The target, a hydrolase from Acidobacteriota: MASKDNNSRRTIAVDFDGVIADYDGYKGVGVLGAPRGDVRDALALLRAEGWKIVIHTTRGHEEVGEYLRSNLIPHDEINSNSDYRTQGPKPVADVYWDDRAVCYSGDARSDIDRIRAFRTWSGRE

The starting nanobody: QVQLVESGGGSVQAGGSLRLSCAASGSISSFDDMGWYRQAPGKQRELVAAITSSGVAGYADFVKGRFTISRDNAKNTVYLQMNSLKPEDTAVYYCKAIQYTGGSGRYYDAYWGQGTQVTVSS

In silico complex, binder last:
Amino acid sequence: MASKDNNSRRTIAVDFDGVIADYDGYKGVGVLGAPRGDVRDALALLRAEGWKIVIHTTRGHEEVGEYLRSNLIPHDEINSNSDYRTQGPKPVADVYWDDRAVCYSGDARSDIDRIRAFRTWSGRE
Amino acid sequence: QVQLVESGGGSVQAGGSLRLSCAASGSISSFDDMGWYRQAPGKQRELVAAITSSGVAGYADFVKGRFTISRDNAKNTVYLQMNSLKPEDTAVYYCKAIQYTGGSGRYYDAYWGQGTQVTVSS
Repeated sequence: MASKDNNSRRTIAVDFDGVIADYDGYKGVGVLGAPRGDVRDALALLRAEGWKIVIHTTRGHEEVGEYLRSNLIPHDEINSNSDYRTQGPKPVADVYWDDRAVCYSGDARSDIDRIRAFRTWSGRE
Repeated sequence: QVQLVESGGGSVQAGGSLRLSCAASGSISSFDDMGWYRQAPGKQRELVAAITSSGVAGYADFVKGRFTISRDNAKNTVYLQMNSLKPEDTAVYYCKAIQYTGGSGRYYDAYWGQGTQVTVSS
């Protein structure tokens, strides 16, 4: 015997390069890193918990779309959240998953130190 | 009305195996995501494994490597192969199925089975 829930989905915006795909710098159109299996599997778990998955990327939609389909990466939309009408390009999400981010802590002075110390793929050379 | 019915639970010695099945019946034609949760006495229900309609599986850290989730979309059935069972795996196992709704998938309907007991003796 089953019970039914009806819920709205929470949204996660997931960066492509450096989260979904390996990344050590932009190498041009069509040069995409290998998919990260742990991320793909985690996205399947998040969907089961009621998350909508929006891919957030600077790359072209067709290039990323083909990659996501061919590597079976769970996702709902790319660079948009059609549940909302917004004027800017940033998709609405409850959480942003990104390898290049500093969460605002409530104290900008301490956050500045984290920003200054942050190392990206370009800083590791 | 949609019903999810789990089967395959039971008692097993540590190191043993069980295969859980969950079959859907009723008026729904397909599900988007399916999965397994478990609840031990005095604990909160926790996600064990989930699988998308395209077959992408995810596992909780505590079970990855020992359990395998799979599904048969034509039968609206999800499976959990449980190997190398430990006493800590003792729980009621619940099937969950999700159907996304609201045009762009804004909403979802979640269906739960009644559960099947798994007991692992040391």

The site has two parts. The target's N-terminal stretch, through Arg9, pairs as a strand with the binder's CDR3 and the framework just after it. Nearby, a target helix spanning Arg40 to Glu49 meets residues from all three CDRs and the framework, with target Leu72 and Pro74 alongside.

Structures and outcomes here are computed rather than measured: each change in binding reflects how a structure prediction model rates that variant's interface. Residues are numbered sequentially along each chain, not by an antibody scheme. Each variant is built on the best design so far, called the template, and compared with it.

## Variant 1: position 59

Q: What does Tyr59Phe do in the binder's CDR2?

A: Predicted binding is about the same, so the template stays. Both rings only graze target Leu45, which suggests that the tyrosine hydroxyl contributes little.

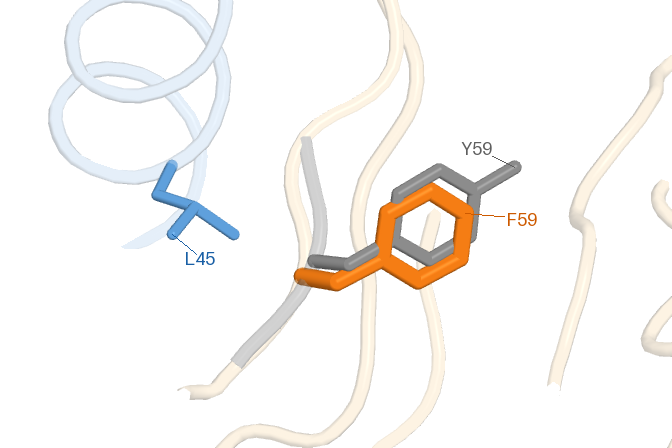
Tyr59Phe beside target Leu45, with the old side chain in gray, the new one in orange and the target in blue. Only one of the repeated predictions is pictured each time, with dashes for its possible hydrogen bonds; only those that persist from model to model count as bonds in the text.

## Variant 2: positions 56, 59, 107 and 109

Q: What if Tyr59Phe comes with Val56Glu in CDR2, and Tyr107Arg and Asp109Tyr in CDR3?

A: This variant is predicted to bind far more weakly and is dropped. In the template, Val56 rests against target Arg40, Leu72 and Pro74, Tyr107 lies on target Asn7 and Ser8, and Asp109 forms a salt bridge with target Lys4. Adding charge to a partly greasy patch and removing a charge pair could both hurt, but the variant has no reliable modelled position to check this against.

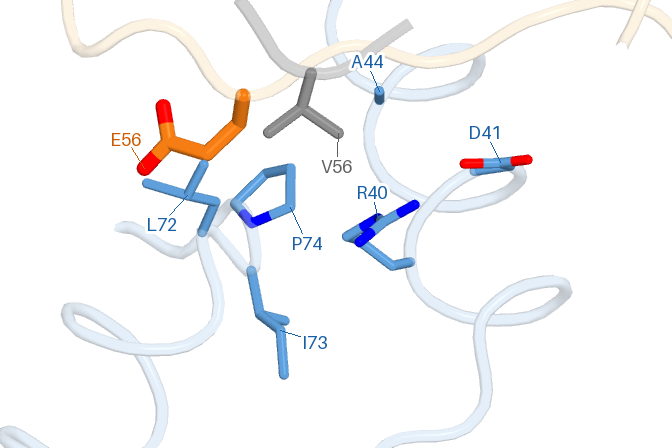
Val56Glu among target residues including Arg40, Leu72 and Pro74.

## Variant 3: positions 28, 54 and 107

Q: How do Ile28Asp in CDR1, Ser54Gln in CDR2 and Tyr107Phe in CDR3 fare together?

A: The variant is predicted to bind more tightly and becomes the template. Binder position 28 still has no lasting contact, 54 still skims target Leu72, and Phe107 covers target Asn7 and Ser8 as tyrosine did. The contacts don't explain the gain, and no single substitution can claim it.

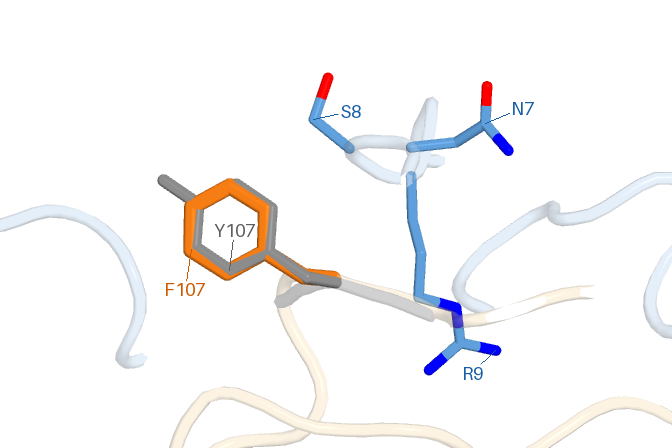
Tyr107Phe alongside target Asn7, Ser8 and Arg9.

## Variant 4: positions 58, 103 and 107

Q: What follows from Gly58Thr in CDR2, with Gly103Pro and Phe107Ser in CDR3?

A: Predicted binding is much weaker, and none is kept. The binder can no longer be placed with confidence. In the template, Gly58 sits lightly against target Asp41, Ala44 and Leu45, where threonine may not fit. Gly103 has no stable contact, but proline could reshape its loop, while serine at 107 removes the ring lying on the target strand.

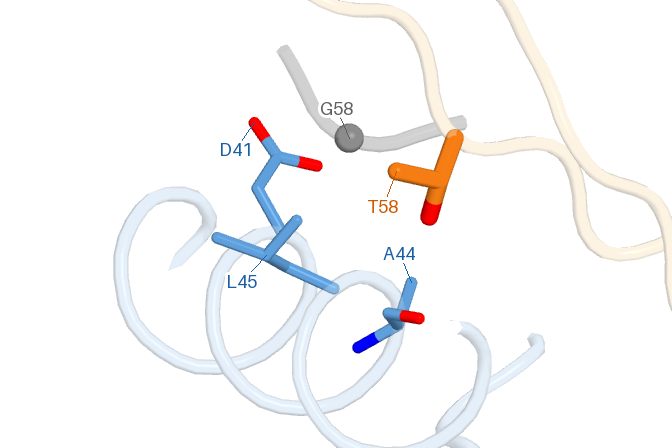
Gly58Thr facing target Asp41, Ala44 and Leu45.

## Variant 5: position 59

Q: What does Tyr59Ile do on its own?

A: The binder is predicted to bind more tightly, and Ile59 joins the template. Like tyrosine, it only brushes target Leu45. Since phenylalanine made no real difference earlier, a compact, branched side chain may suit this edge of the helix better than a ring, though the contacts show no clear cause.

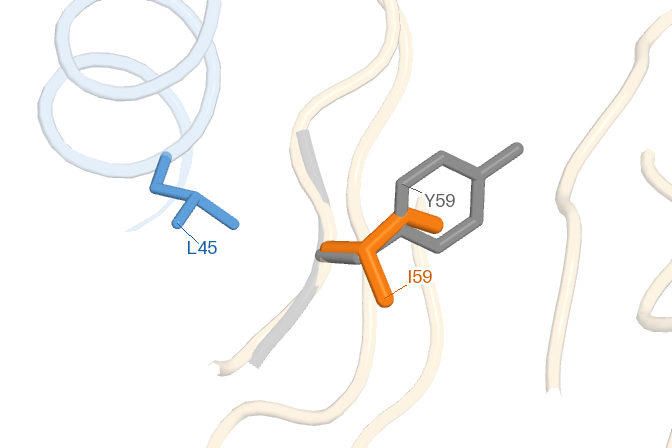
Tyr59Ile next to target Leu45.

## Variant 6: positions 33, 58, 107 and 108

Q: What about Asp33Ala, Gly58Asn, Phe107His and Tyr108Asn, spread across the three CDRs?

A: The combination is predicted to bind far more weakly and is set aside. No dependable complex emerges. The template's Asp33 makes a salt bridge with target Arg47, which alanine cannot do, and its Tyr108 spreads over target Asn7, Ser8, Arg9 and Gly50, a large surface for asparagine to cover. Added bulk at 58 and a more polar ring at 107 may also contribute.

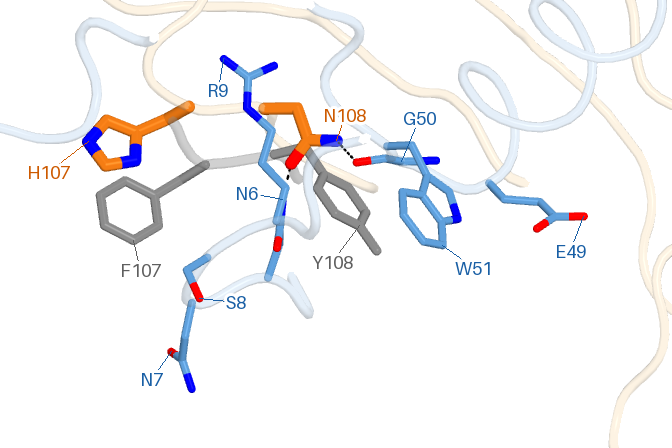
Tyr108Asn and Phe107His near target Asn6 to Arg9 and Glu49 to Trp51.

## Variant 7: position 58

Q: What happens with Gly58Tyr alone in CDR2?

A: Predicted binding weakens sharply, so glycine stays. With no side chain, glycine can sit close to target Asp41, Ala44 and Leu45. A tyrosine ring probably crowds that helix, although the variant's placement is too uncertain to show a clash.

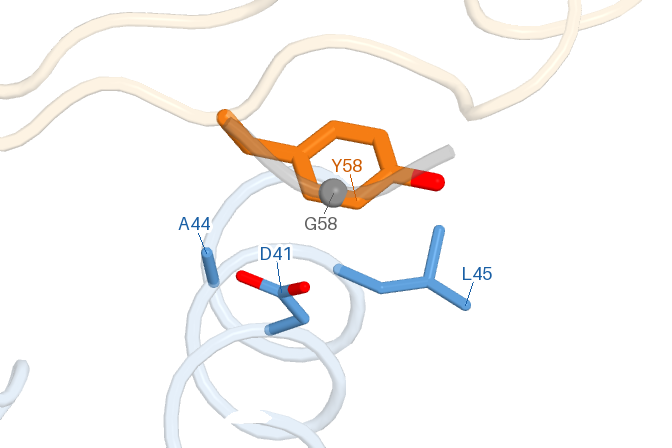
Gly58Tyr with target Asp41, Ala44 and Leu45.

## Variant 8: positions 33, 56, 57 and 110

Q: How does the binder respond to Asp33Tyr in CDR1, Val56Met and Ala57Lys in CDR2, and Ala110Arg in CDR3?

A: It is predicted to bind much more weakly, and the template is unchanged. Tyrosine cannot keep the salt bridge to target Arg47. The other substitutions put long side chains where short ones sit: Val56 on the target's Leu72 patch, Ala57 near target Asp41 and Ala44, and Ala110 paired by its backbone with target Asp5. Lost charge and crowding are both plausible causes, but there is no trustworthy arrangement to inspect.

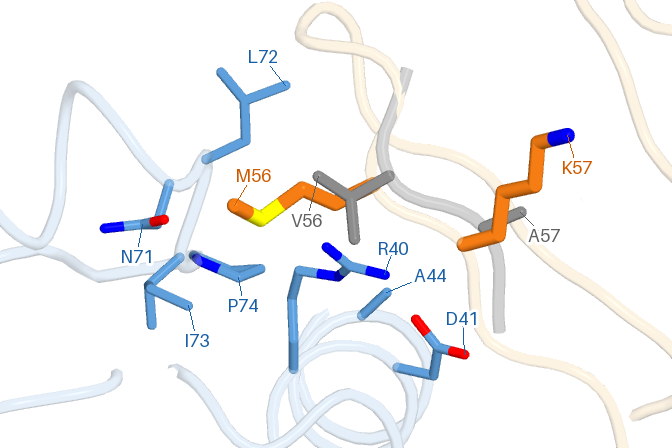
Val56Met and Ala57Lys, overlaid on the template's pose, near target Arg40, Asp41, Ala44, Leu72 and Pro74.

## Variant 9: positions 54, 59, 99 and 107

Q: What if Gln54Ser, Ile59Tyr and Phe107Tyr restore starting residues while Gln99Leu is added in CDR3?

A: The result is predicted to bind far more weakly and is discarded. The substituted positions keep much the same contacts, and 99 has no steady one either way. Elsewhere, binder Leu47 loses its packing against target Ala48. That is little visible change for so large a drop, though undoing the favorable Ile59 probably plays a part.

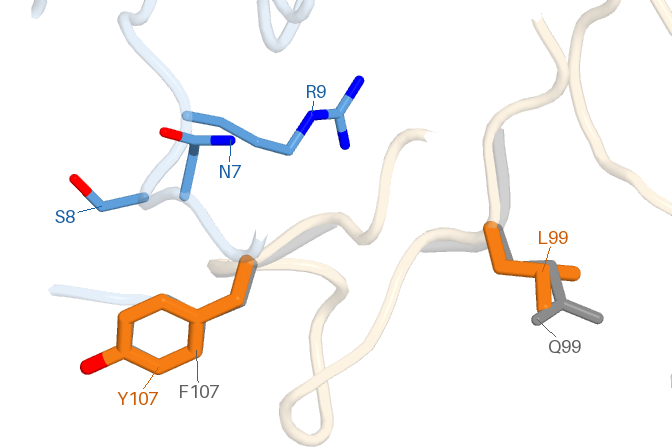
Phe107Tyr and Gln99Leu, with target Asn7, Ser8 and Arg9.

## Variant 10: positions 32, 59, 108 and 109

Q: Where do Asp32Ser in CDR1, Ile59Thr in CDR2, and Tyr108His and Asp109Ser in CDR3 lead?

A: They lead to much weaker predicted binding, and the template stands. His108 keeps the backbone pairing with target Asn7 and adds a hydrogen bond there, but no longer covers target Ser8, Arg9 or Gly50. Ser109 still touches target Lys4, without the salt bridge or the hydrogen bond to target Asn6. Phe107 loses its packing on target Asn7, while Thr59 remains marginal.

New hydrogen bonds from Ser32 to target Arg47 and from Ser104 to target Ser82 apparently cannot make up for the lost packing and charge pairing.

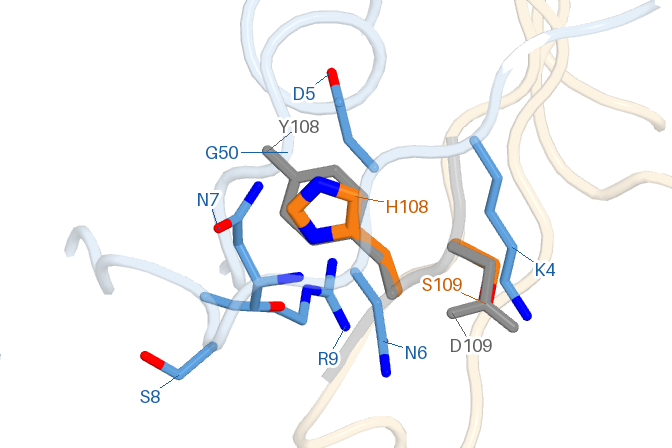
Tyr108His and Asp109Ser along target Lys4 to Arg9, with target Gly50.

## Variant 11: position 99

Q: What does Gln99Leu do by itself?

A: Predicted binding is essentially unchanged, and Gln99 stays. Neither side chain holds a contact with the target. This suggests that the drop in variant 9 comes mainly from its reversions.

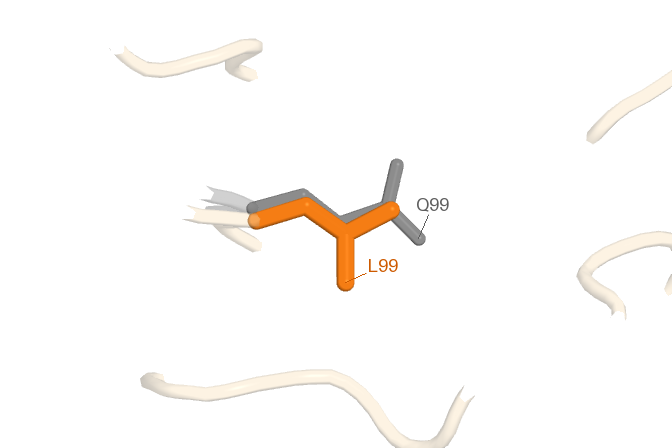
Gln99Leu, with no target residue near enough to draw.

## Variant 12: positions 32, 100, 101 and 106

Q: What comes of Asp32Glu in CDR1 with Tyr100Ile, Thr101Leu and Arg106Lys in CDR3?

A: This variant is predicted to bind more tightly, and all four enter the template. Ile100 keeps the packing on target Arg9 but gives up tyrosine's packing and hydrogen bond with target Arg47. Leu101 comes just within reach of target Asn6, and Glu32 still only grazes target Arg47. Lys106 preserves the backbone pairing with target Arg9 and the contact with target Asp83.

Elsewhere, the backbone of Ser104 gains a hydrogen bond to target Lys52, and Phe107 slips off target Asn7. CDR3 may be settling into a better fit, but the credit belongs to the group.

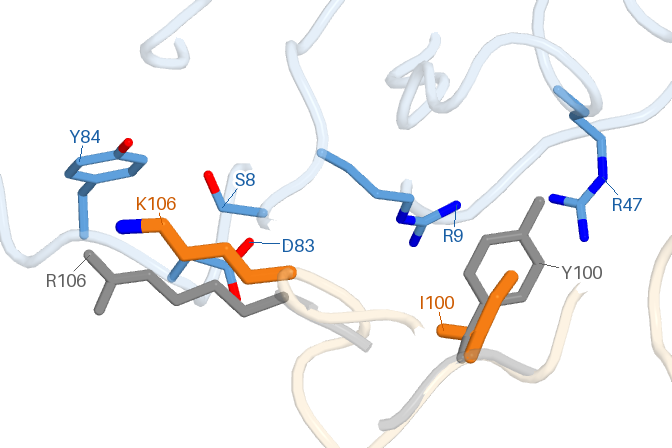
Arg106Lys and Tyr100Ile among target residues including Arg9, Arg47 and Asp83.

## Variant 13: positions 33, 59 and 108

Q: How do Asp33Ile, Ile59Leu and Tyr108Gly, one in each CDR, affect the binder?

A: It is predicted to bind far more weakly, so they are left behind. The model finds no convincing placement. Isoleucine cannot pair with the charge of target Arg47, and glycine removes the ring spanning the target's strand and Gly50. These seem likelier causes than the modest change at 59, though none is tested alone.

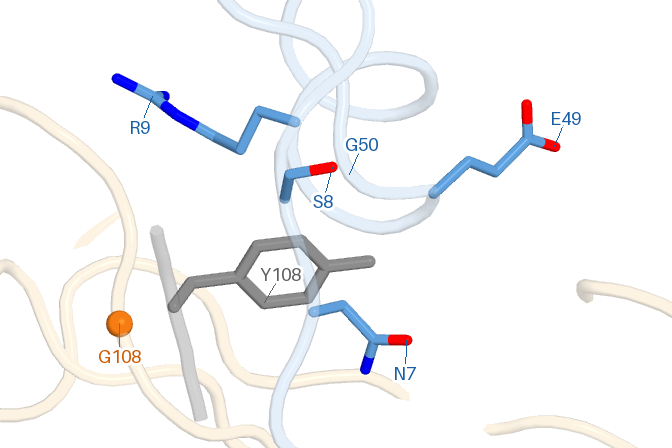
Tyr108Gly, overlaid on the template's pose, near target Asn7 to Arg9, Glu49 and Gly50.

## Variant 14: position 106

Q: What happens when Lys106Arg returns arginine to CDR3?

A: Predicted binding holds about level, and Lys106 remains. Arginine keeps the backbone pairing with target Arg9 and adds hydrogen bonds to target Asp83 and Tyr84. Either long, positive side chain seems to serve, and extra hydrogen bonds need not improve a prediction.

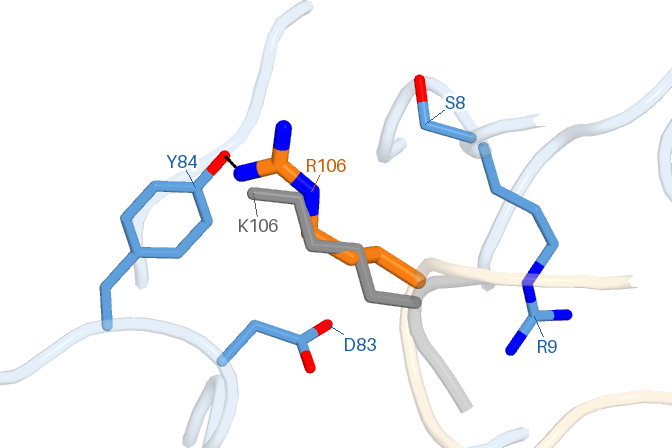
Lys106Arg with target Ser8, Arg9, Asp83 and Tyr84.

## Variant 15: positions 32, 58, 104 and 108

Q: What is the effect of Glu32Arg, Gly58Asn, Ser104Ala and Tyr108Lys?

A: Predicted binding falls steeply, and the template is kept. With the binder's position unresolved, the reasons are tentative. Arg32 and Lys108 would bring positive charge near target Arg47 and Arg9, respectively, while the ring at 108 is lost and 58 again gains a side chain. Ser104 bonds to target Lys52 through its backbone, which alanine could in principle also do.

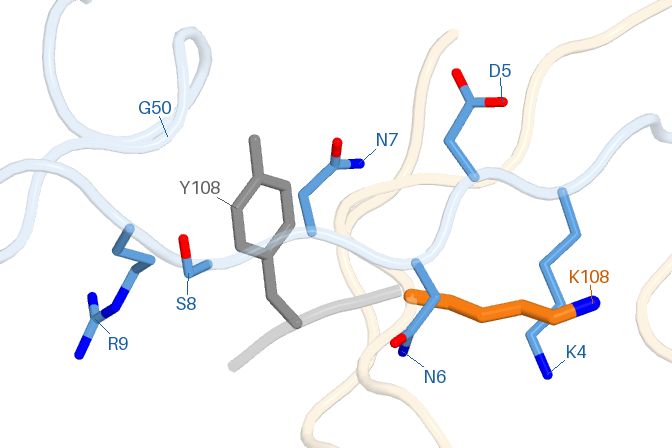
Tyr108Lys, overlaid on the template's pose, beside target Lys4 to Arg9 and Gly50.

## Variant 16: positions 32, 59, 100 and 107

Q: What if the reversions Glu32Asp, Ile59Tyr and Ile100Tyr come with Phe107Ser?

A: The variant is predicted to bind much more weakly and is not adopted. Tyr100 regains its contacts with target Arg47, and Tyr108 adds a hydrogen bond to the backbone of target Glu49. However, Ser107 only skims the strand where phenylalanine rests on target Ser8, and Gly105 loses its backbone hydrogen bond to target Arg9. Positions 32 and 59 stay peripheral. A looser fit along the strand, together with the loss of Ile59, may outweigh the gains.

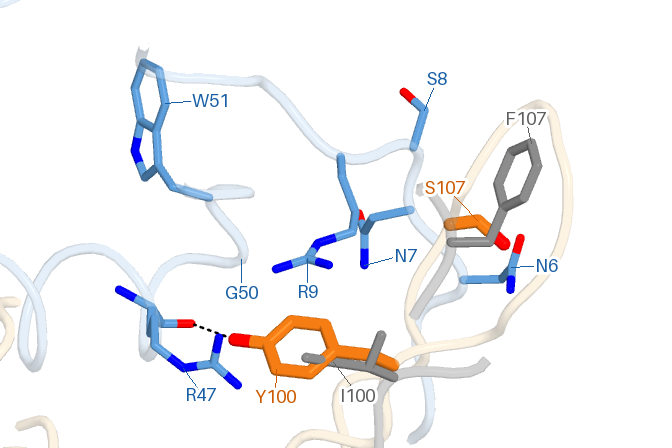
Ile100Tyr and Phe107Ser among target residues including Ser8, Arg9 and Arg47.

## The resulting design

The best design is variant 12, predicted to bind far more tightly than the start, with a confidently modelled interface. It carries Ile28Asp, Asp32Glu, Ser54Gln, Tyr59Ile, Tyr100Ile, Thr101Leu, Arg106Lys and Tyr107Phe.

Its sequence: QVQLVESGGGSVQAGGSLRLSCAASGSDSSFEDMGWYRQAPGKQRELVAAITSQGVAGIADFVKGRFTISRDNAKNTVYLQMNSLKPEDTAVYYCKAIQILGGSGKFYDAYWGQGTQVTVSS

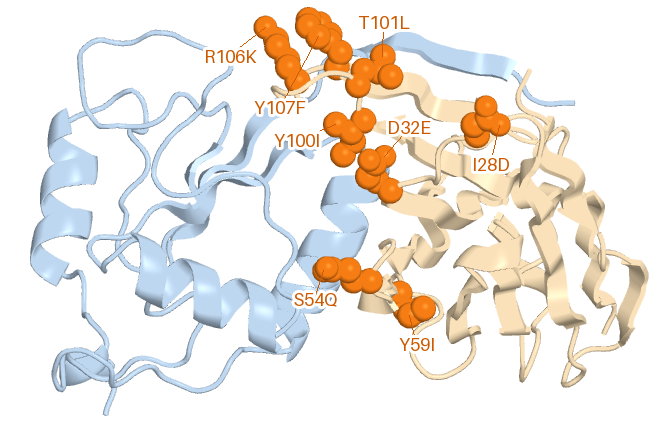
The whole final complex, with the target in pale blue, the binder in pale orange and the side chains that differ from the start as orange spheres.

## What this target wants

Along the strand, the predictions favor backbone pairing of binder positions 106, 108, 110 and 112 with target Arg9, Asn7, Asp5 and Ser3. The favored side chains are lysine or arginine at 106, phenylalanine at 107, tyrosine at 108, and aspartate at 109 to meet target Lys4.

At the helix, they favor an acidic Asp33 opposite target Arg47, nonpolar packing from binder Leu47, Ala50 and Ile98, and a compact Val56 by target Leu72 and Pro74. Binder Tyr37 and Lys96, never varied, bond to the backbone of target Ala48. The clearest evidence comes from single substitutions, which favor glycine over tyrosine at 58 and isoleucine over tyrosine at 59.

The predictions argue against bulk at 58. Less directly, since these changes always come in groups, they also argue against removing the acids at 33 and 109 or trading the rings at 107 and 108 for smaller or charged side chains.